User: How can a small helical binder grip a site where greasy side chains sit among charges and exposed loop backbone? The target is an XRE family transcriptional regulator from Kocuria.

Target sequence: MTKGSNSSAAPPPNTFARAVNAELRAYAARRKWSQRRLAEESDIPQSSLSKMVWQESRPLTVHYLKVICEALQVDPVSIVSAAERTVRSADRATTQQDYRLAAKEHGQPDVSEEDYL

Starting 84-residue minibinder: SERARLKRELAETLVELARRAGGEVSPEELEEAVEASPYDFLFRYGQGVPDSAGPEAQALMIRAAKLILRLMAVEKEERRRARQ

This is the structural model for those sequences.
Amino acid sequence: MTKGSNSSAAPPPNTFARAVNAELRAYAARRKWSQRRLAEESDIPQSSLSKMVWQESRPLTVHYLKVICEALQVDPVSIVSAAERTVRSADRATTQQDYRLAAKEHGQPDVSEEDYL
Amino acid sequence: SERARLKRELAETLVELARRAGGEVSPEELEEAVEASPYDFLFRYGQGVPDSAGPEAQALMIRAAKLILRLMAVEKEERRRARQ
Repeated sequence: MTKGSNSSAAPPPNTFARAVNAELRAYAARRKWSQRRLAEESDIPQSSLSKMVWQESRPLTVHYLKVICEALQVDPVSIVSAAERTVRSADRATTQQDYRLAAKEHGQPDVSEEDYL
Repeated sequence: SERARLKRELAETLVELARRAGGEVSPEELEEAVEASPYDFLFRYGQGVPDSAGPEAQALMIRAAKLILRLMAVEKEERRRARQ
């Protein structure tokens, strides 16, 4: 039961939602597109786009993900898959702190993708 | 067919997600909602699963999102091919 008025003003985005937004921001940055340019190309009002992807005060829906990815010319499944790797990385980092020094020293199989965020 | 398989996988995924979230959603209701509109269903059960629900619930949410995106692509392709 969540009844605290301090915590119910707006639910925070989950780790997956933040990772999706970060991937979209990275693609826009690689193309050197401003928020305004992305809004024009996706036909989404800039205020709505900013609230969903930058401010993260409004959740990004799958519909808007698809529309934004069409504007960026990127496969939305690729965005979701990259975000999934971030979520899995965060869970593993929490669980495996004790073994990280050994992994660096012995050149374990390449699972270092978790460290890019 | 691929569309039918994806719908079945999505329904199974959403039933399991609902059970882990403690919801009372029957499999029949989930299948009907997915059949009518995958986009509407996602808006209602979408990316709001909190991290506190645990890694298995998050994995199911992500699997559902991928299946919905694949269904959208299949439906777009079917409309394109039906054009003559």

Reply: It has to cover nonpolar surface while giving partners to the polar groups it shields from water. All structures here are computed, so every binding effect is a prediction, not a measurement.

User: Binder Lys66 touches target Val80 and forms a salt bridge with Glu84, while binder Leu69 meets target Val62, Pro76 and Val77. How's binding affected by p.Lys66Tyr/p.Leu69Met in helix 4?

Reply: Very negatively, by prediction, so the start remains the running best. No reliable pose emerges. Losing the charge pair may hurt, but neither substitution is isolated.

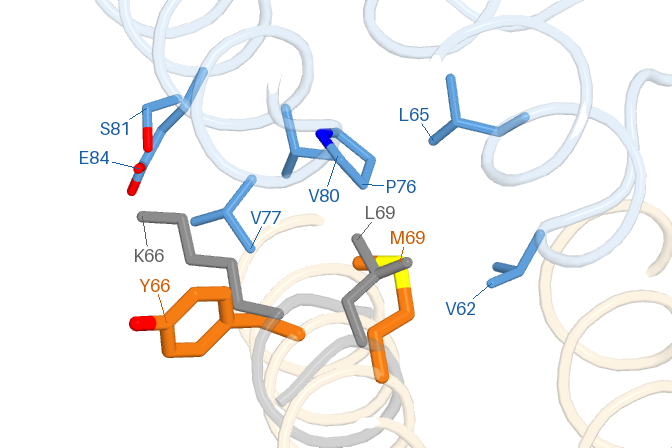
The p.Lys66Tyr/p.Leu69Met variant overlaid on the earlier pose, with old side chains gray, new ones orange and target residues, including Val62, Val80 and Glu84, blue. Here and below, any dashes link polar atoms that lie close in one sampled model; some don't hold up in repeat predictions, and the text doesn't count them.

User: Binder Leu42, in helix 3, touches target Val62. Sort p.Leu42Met: stronger binder, weaker binder or no change.

Reply: No predicted change, so it isn't kept. Methionine finds no lasting partner, suggesting that leucine's contact is dispensable.

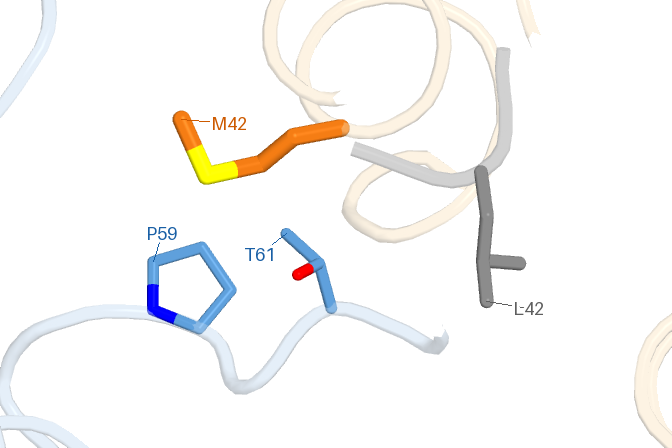
The p.Leu42Met site near target Pro59 and Thr61, with the old binder overlaid on the new pose.

User: Binder loop residue Asp51 touches target Asn14 and hydrogen-bonds to Thr15; binder Ile62, in helix 4, meets target Phe16 and Glu84. Is p.Asp51Leu/p.Ile62Phe likely to gain or lose affinity?

Reply: It is predicted to lose affinity and is dropped. Its placement is uncertain, but leucine's side chain cannot hydrogen-bond, and phenylalanine may be too bulky.

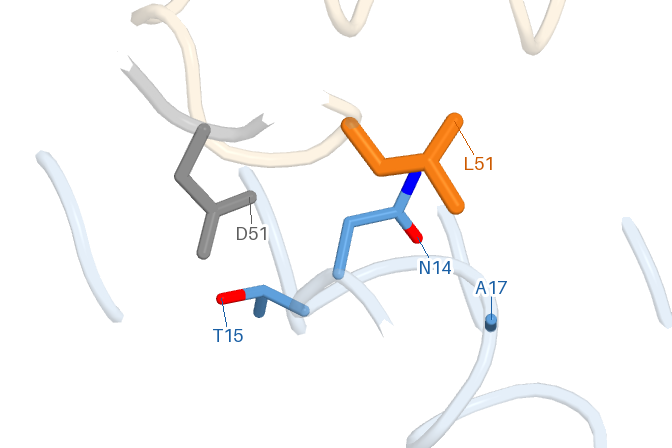
The p.Asp51Leu substitution overlaid on the earlier pose, near target Asn14, Thr15 and Ala17.

User: Binder Asp51 holds target Thr15, and binder Leu69 covers target Val62, Pro76 and Val77. Does p.Asp51Pro/p.Leu69Tyr outperform the running best?

Reply: No, it is predicted to underperform badly and is discarded. Without a dependable pose, lost hydrogen bonds and an oversized ring are only possible explanations.

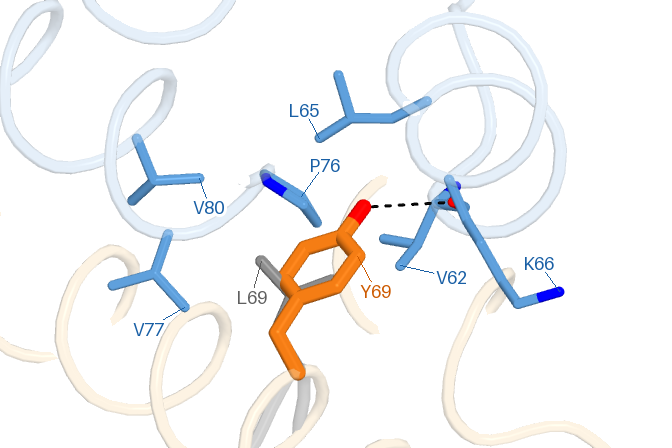
The p.Leu69Tyr substitution near target Val62, Pro76 and Val77.

User: Binder Lys66 pairs with target Glu84 beside Val80. After p.Lys66Arg, how well does the design bind?

Reply: About as well as before, as modelled, so lysine stays. Arginine keeps both contacts and hydrogen-bonds to target Ser81, while binder Leu69 loses target Val77. Either positive side chain seems to serve.

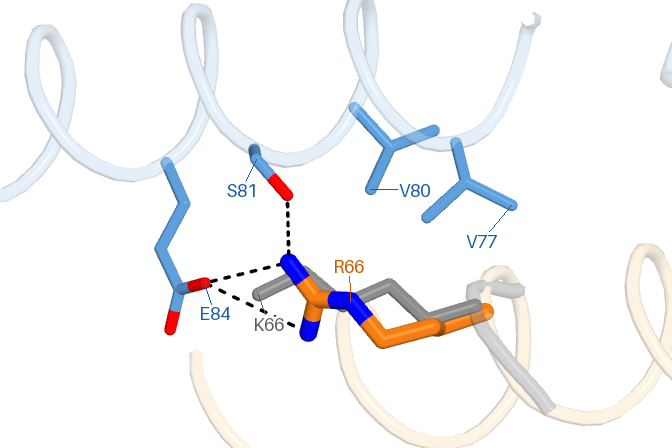
The p.Lys66Arg substitution near target Val80, Ser81 and Glu84.

User: Binder Ile62 rests against target Phe16 and Glu84. What's the verdict on p.Ile62Val?

Reply: Indifferent: no real computed change, and it isn't adopted. Valine keeps both contacts, and binder Lys66 now touches target Ser81. The smaller branched side chain apparently suffices.

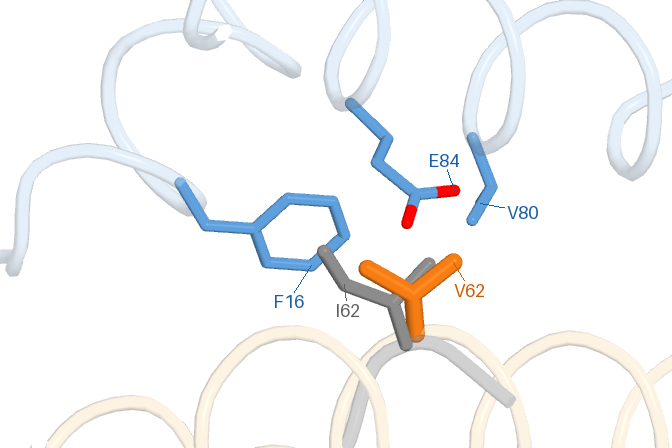
The p.Ile62Val substitution near target Phe16, Val80 and Glu84.

User: Binder Lys76, in helix 4, only grazes target Glu70. How's binding affected by p.Lys76Glu?

Reply: Positively, by prediction, making this the running best. Glutamate forms a salt bridge with the target's Lys66, which plausibly outweighs repulsion from nearby target Glu70.

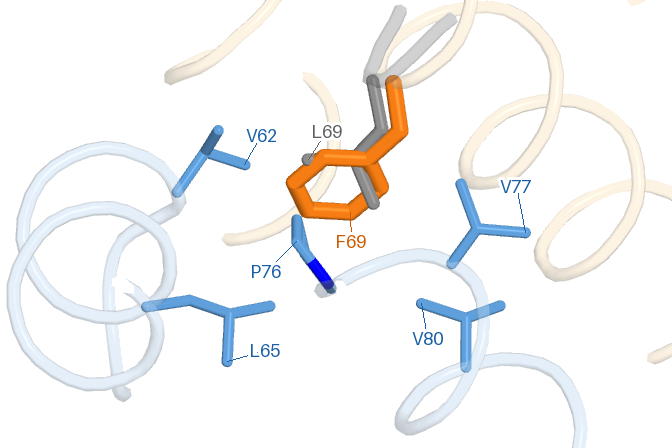
The p.Lys76Glu substitution near target Lys66 and Glu70.

User: One trial comes before that glutamate substitution, and is made on the starting design. In helix 4, binder Gln58 skims target Asn14, Thr15 and Val87, while binder Leu69 meets target Val62, Pro76 and Val77. Sort p.Gln58Leu/p.Leu69Phe: stronger, weaker or no change.

Reply: Weaker than the start, as modelled, with no trustworthy pose. Phenylalanine may crowd the patch, though either substitution could be responsible. Only p.Lys76Glu carries forward.

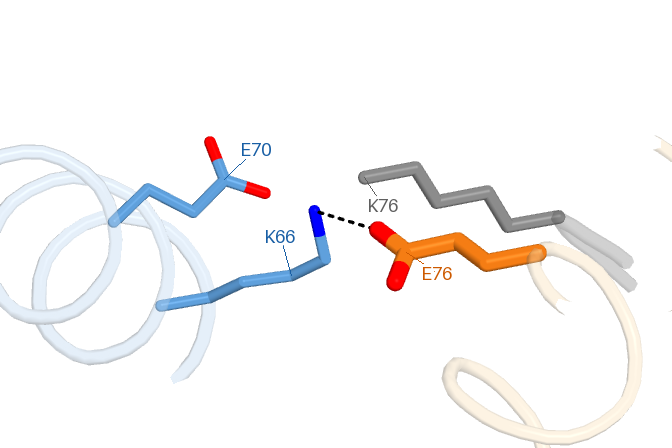
The p.Lys76Glu substitution beside target Lys66 and Glu70.

User: Binder Lys66 still pairs with target Glu84, and binder Leu69 still covers its nonpolar patch. Is p.Lys66Glu/p.Leu69Thr likely to gain or lose affinity?

Reply: A large loss is predicted, so it is dropped. No pose is convincing, but glutamate could repel target Glu84, and threonine offers less nonpolar surface.

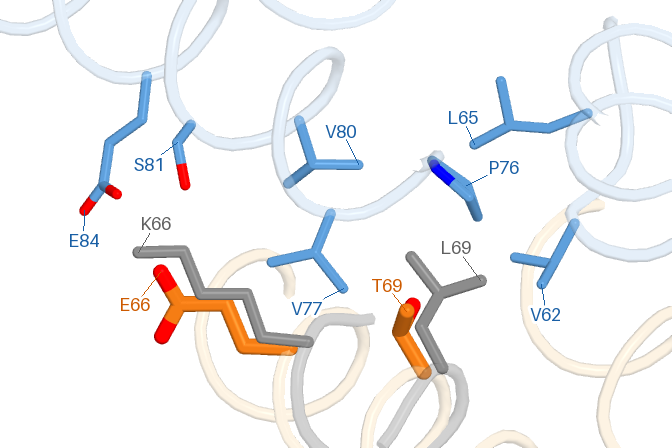
The p.Lys66Glu/p.Leu69Thr variant overlaid on the earlier pose, near target Val62, Val77 and Glu84.

User: Binder Glu29, in helix 2, has no regular partner, and Gly46, in helix 3, brushes target Asn14. Does p.Glu29Gln/p.Gly46Leu outperform the running best?

Reply: Yes, by a wide predicted margin, and it takes over. Gln29 stays unengaged, while Leu46's backbone hydrogen-bonds to target Asn14. Binder Asp40 gains contact with target Thr61 and hydrogen bonds to the backbone of Val62 and His63; binder Leu42 and Leu69 leave target Val62. Replacing flexible glycine may steady helix 3, although the trial cannot separate the substitutions.

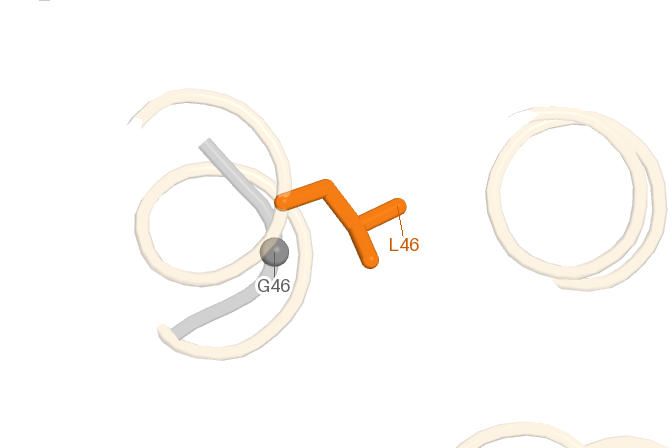
The p.Gly46Leu substitution, with no target residue close enough to draw.

User: Binder Phe43, in helix 3, nestles against target Phe16, Val62 and Leu65, and binder Leu46 bonds to target Asn14. What's the verdict on p.Phe43Tyr/p.Leu46Lys?

Reply: Unfavorable: much weaker predicted binding, so it is discarded. The binder shifts, with Tyr43 against target Thr61 and Lys46 hardly reaching target Asn14. Binder Asp40 loses its new contacts, while Leu69 regains target Val62. Tyrosine's hydroxyl may suit the greasy patch poorly, though lysine could also contribute.

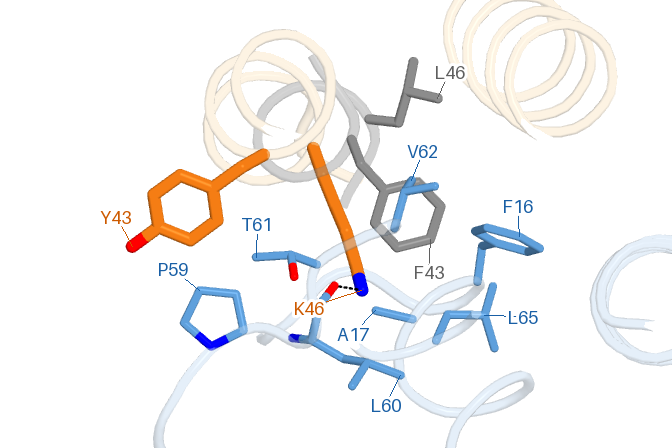
The p.Phe43Tyr/p.Leu46Lys substitutions near target Phe16, Thr61, Val62 and Leu65.

User: Binder Glu56, in helix 4, makes no persistent target contact. After p.Glu56Ala, how well does the design bind?

Reply: It is expected to bind about as well, and isn't kept. Alanine is equally unengaged, which probably explains this. Binder Phe43 adds target Thr61, and binder Glu76 no longer sits near target Glu70.

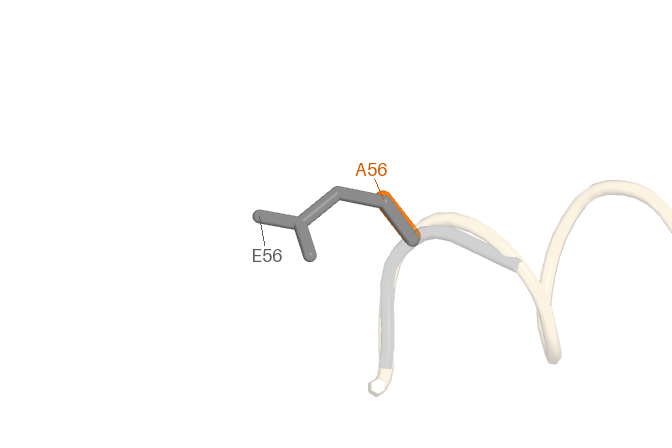
The p.Glu56Ala substitution, with no target residue within drawing range.

User: Binder Asp40, in helix 3, touches target Thr61 and hydrogen-bonds to Val62 and His63. How's binding affected by p.Asp40Val?

Reply: It isn't, really, in the prediction, so aspartate stays. Valine only leans on target His63, and binder Asp51, Ile68 and Met72 lose contact with target Asn14, Val62 and His63, respectively. Aspartate's hydrogen bonds appear dispensable, perhaps because they barely repay its removal from water.

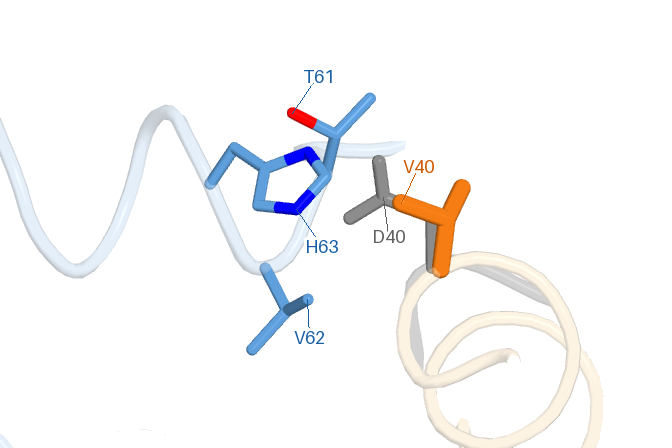
The p.Asp40Val substitution near target Thr61, Val62 and His63.

User: Binder Leu46 bonds to target Asn14 through its backbone. Sort p.Leu46Pro: stronger, weaker or no change.

Reply: Far weaker, as computed, so leucine stays. That bond survives, and binder Leu42, Phe43 and Gln47 gain target Val62, Thr61 and Pro59, respectively. Binder Asp40 loses target Thr61 and its bonds to target backbone, but those seemed expendable. The contacts explain little; proline may distort helix 3.

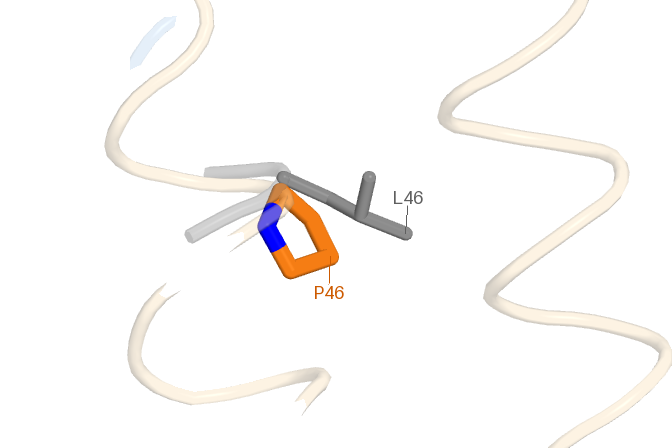
The p.Leu46Pro substitution, with no target residue near enough to show.

User: Binder loop residue Pro38 has no stable partner, and Met61, in helix 4, touches target Phe16. Is p.Pro38Asp/p.Met61Ile likely to gain or lose affinity?

Reply: It is predicted to gain, and becomes the running best. Asp38 stays unengaged, and Ile61 keeps target Phe16. Binder Phe43, Gln47 and Ile62 add target Thr61, Phe16 and Val80, respectively, while binder Glu76 clears target Glu70. The fit may be snugger, through either substitution.

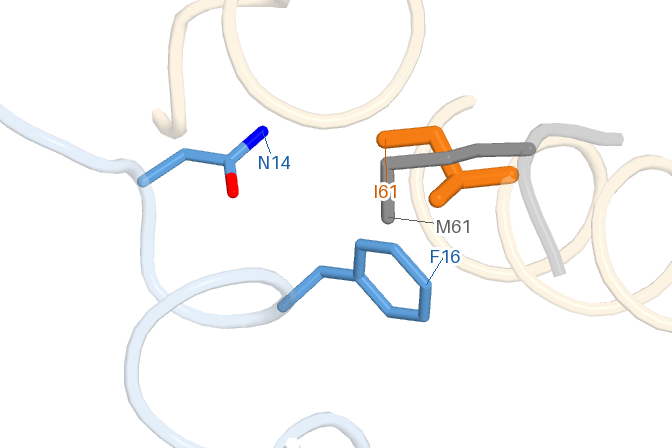
The p.Met61Ile substitution near target Asn14 and Phe16.

User: In helix 3, binder Arg44 touches target Pro59; binder Gln47 touches target Phe16 and Ala17 and hydrogen-bonds to Asn14 and Leu60. Does p.Arg44Val/p.Gln47Asn outperform the running best?

Reply: No, predicted performance is on par, and it isn't adopted. Only the contact with target Phe16 disappears, so shorter side chains seem adequate.

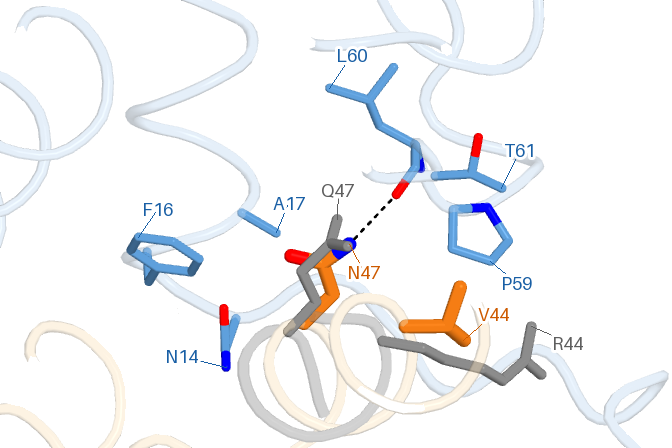
The p.Arg44Val/p.Gln47Asn substitutions near target Asn14, Phe16, Pro59 and Leu60.

User: Which design is best overall, and what does this target want?

Reply: The best carries p.Glu29Gln/p.Pro38Asp/p.Gly46Leu/p.Met61Ile/p.Lys76Glu and is predicted to bind far better than the start, with a confidently modelled interface.

Its sequence: SERARLKRELAETLVELARRAGGEVSPEQLEEAVEASDYDFLFRYLQGVPDSAGPEAQALIIRAAKLILRLMAVEEEERRRARQ

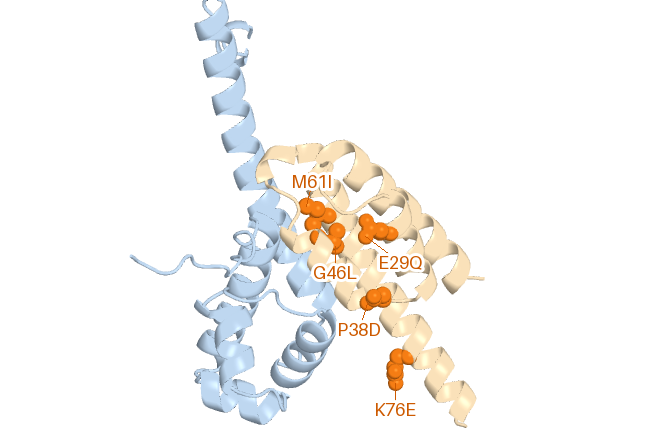
The final complex, with the target pale blue, the binder pale orange and side chains that differ from the start as orange spheres.

The predictions favor a nonpolar core: binder Phe43, Ile61, Ile62 and Ala65 around target Phe16, and binder Leu69 against target Pro76 and Val77. Beside it, they favor complementary charges, with lysine or arginine at binder position 66 facing target Glu84, and glutamate at 76 facing target Lys66. Binder backbone at 46, 47 and 49 holds target Asn14, while binder Asp51 bonds to target Thr15. Helix-friendly leucine appears to suit position 46, and positions 40, 42, 44 and 56 tolerate the changes tried.

They disfavor proline at binder position 46. Tyrosine at 43 and replacements of Asp51, Leu69 or the positive charge at 66 also look risky, though that evidence comes only from paired substitutions.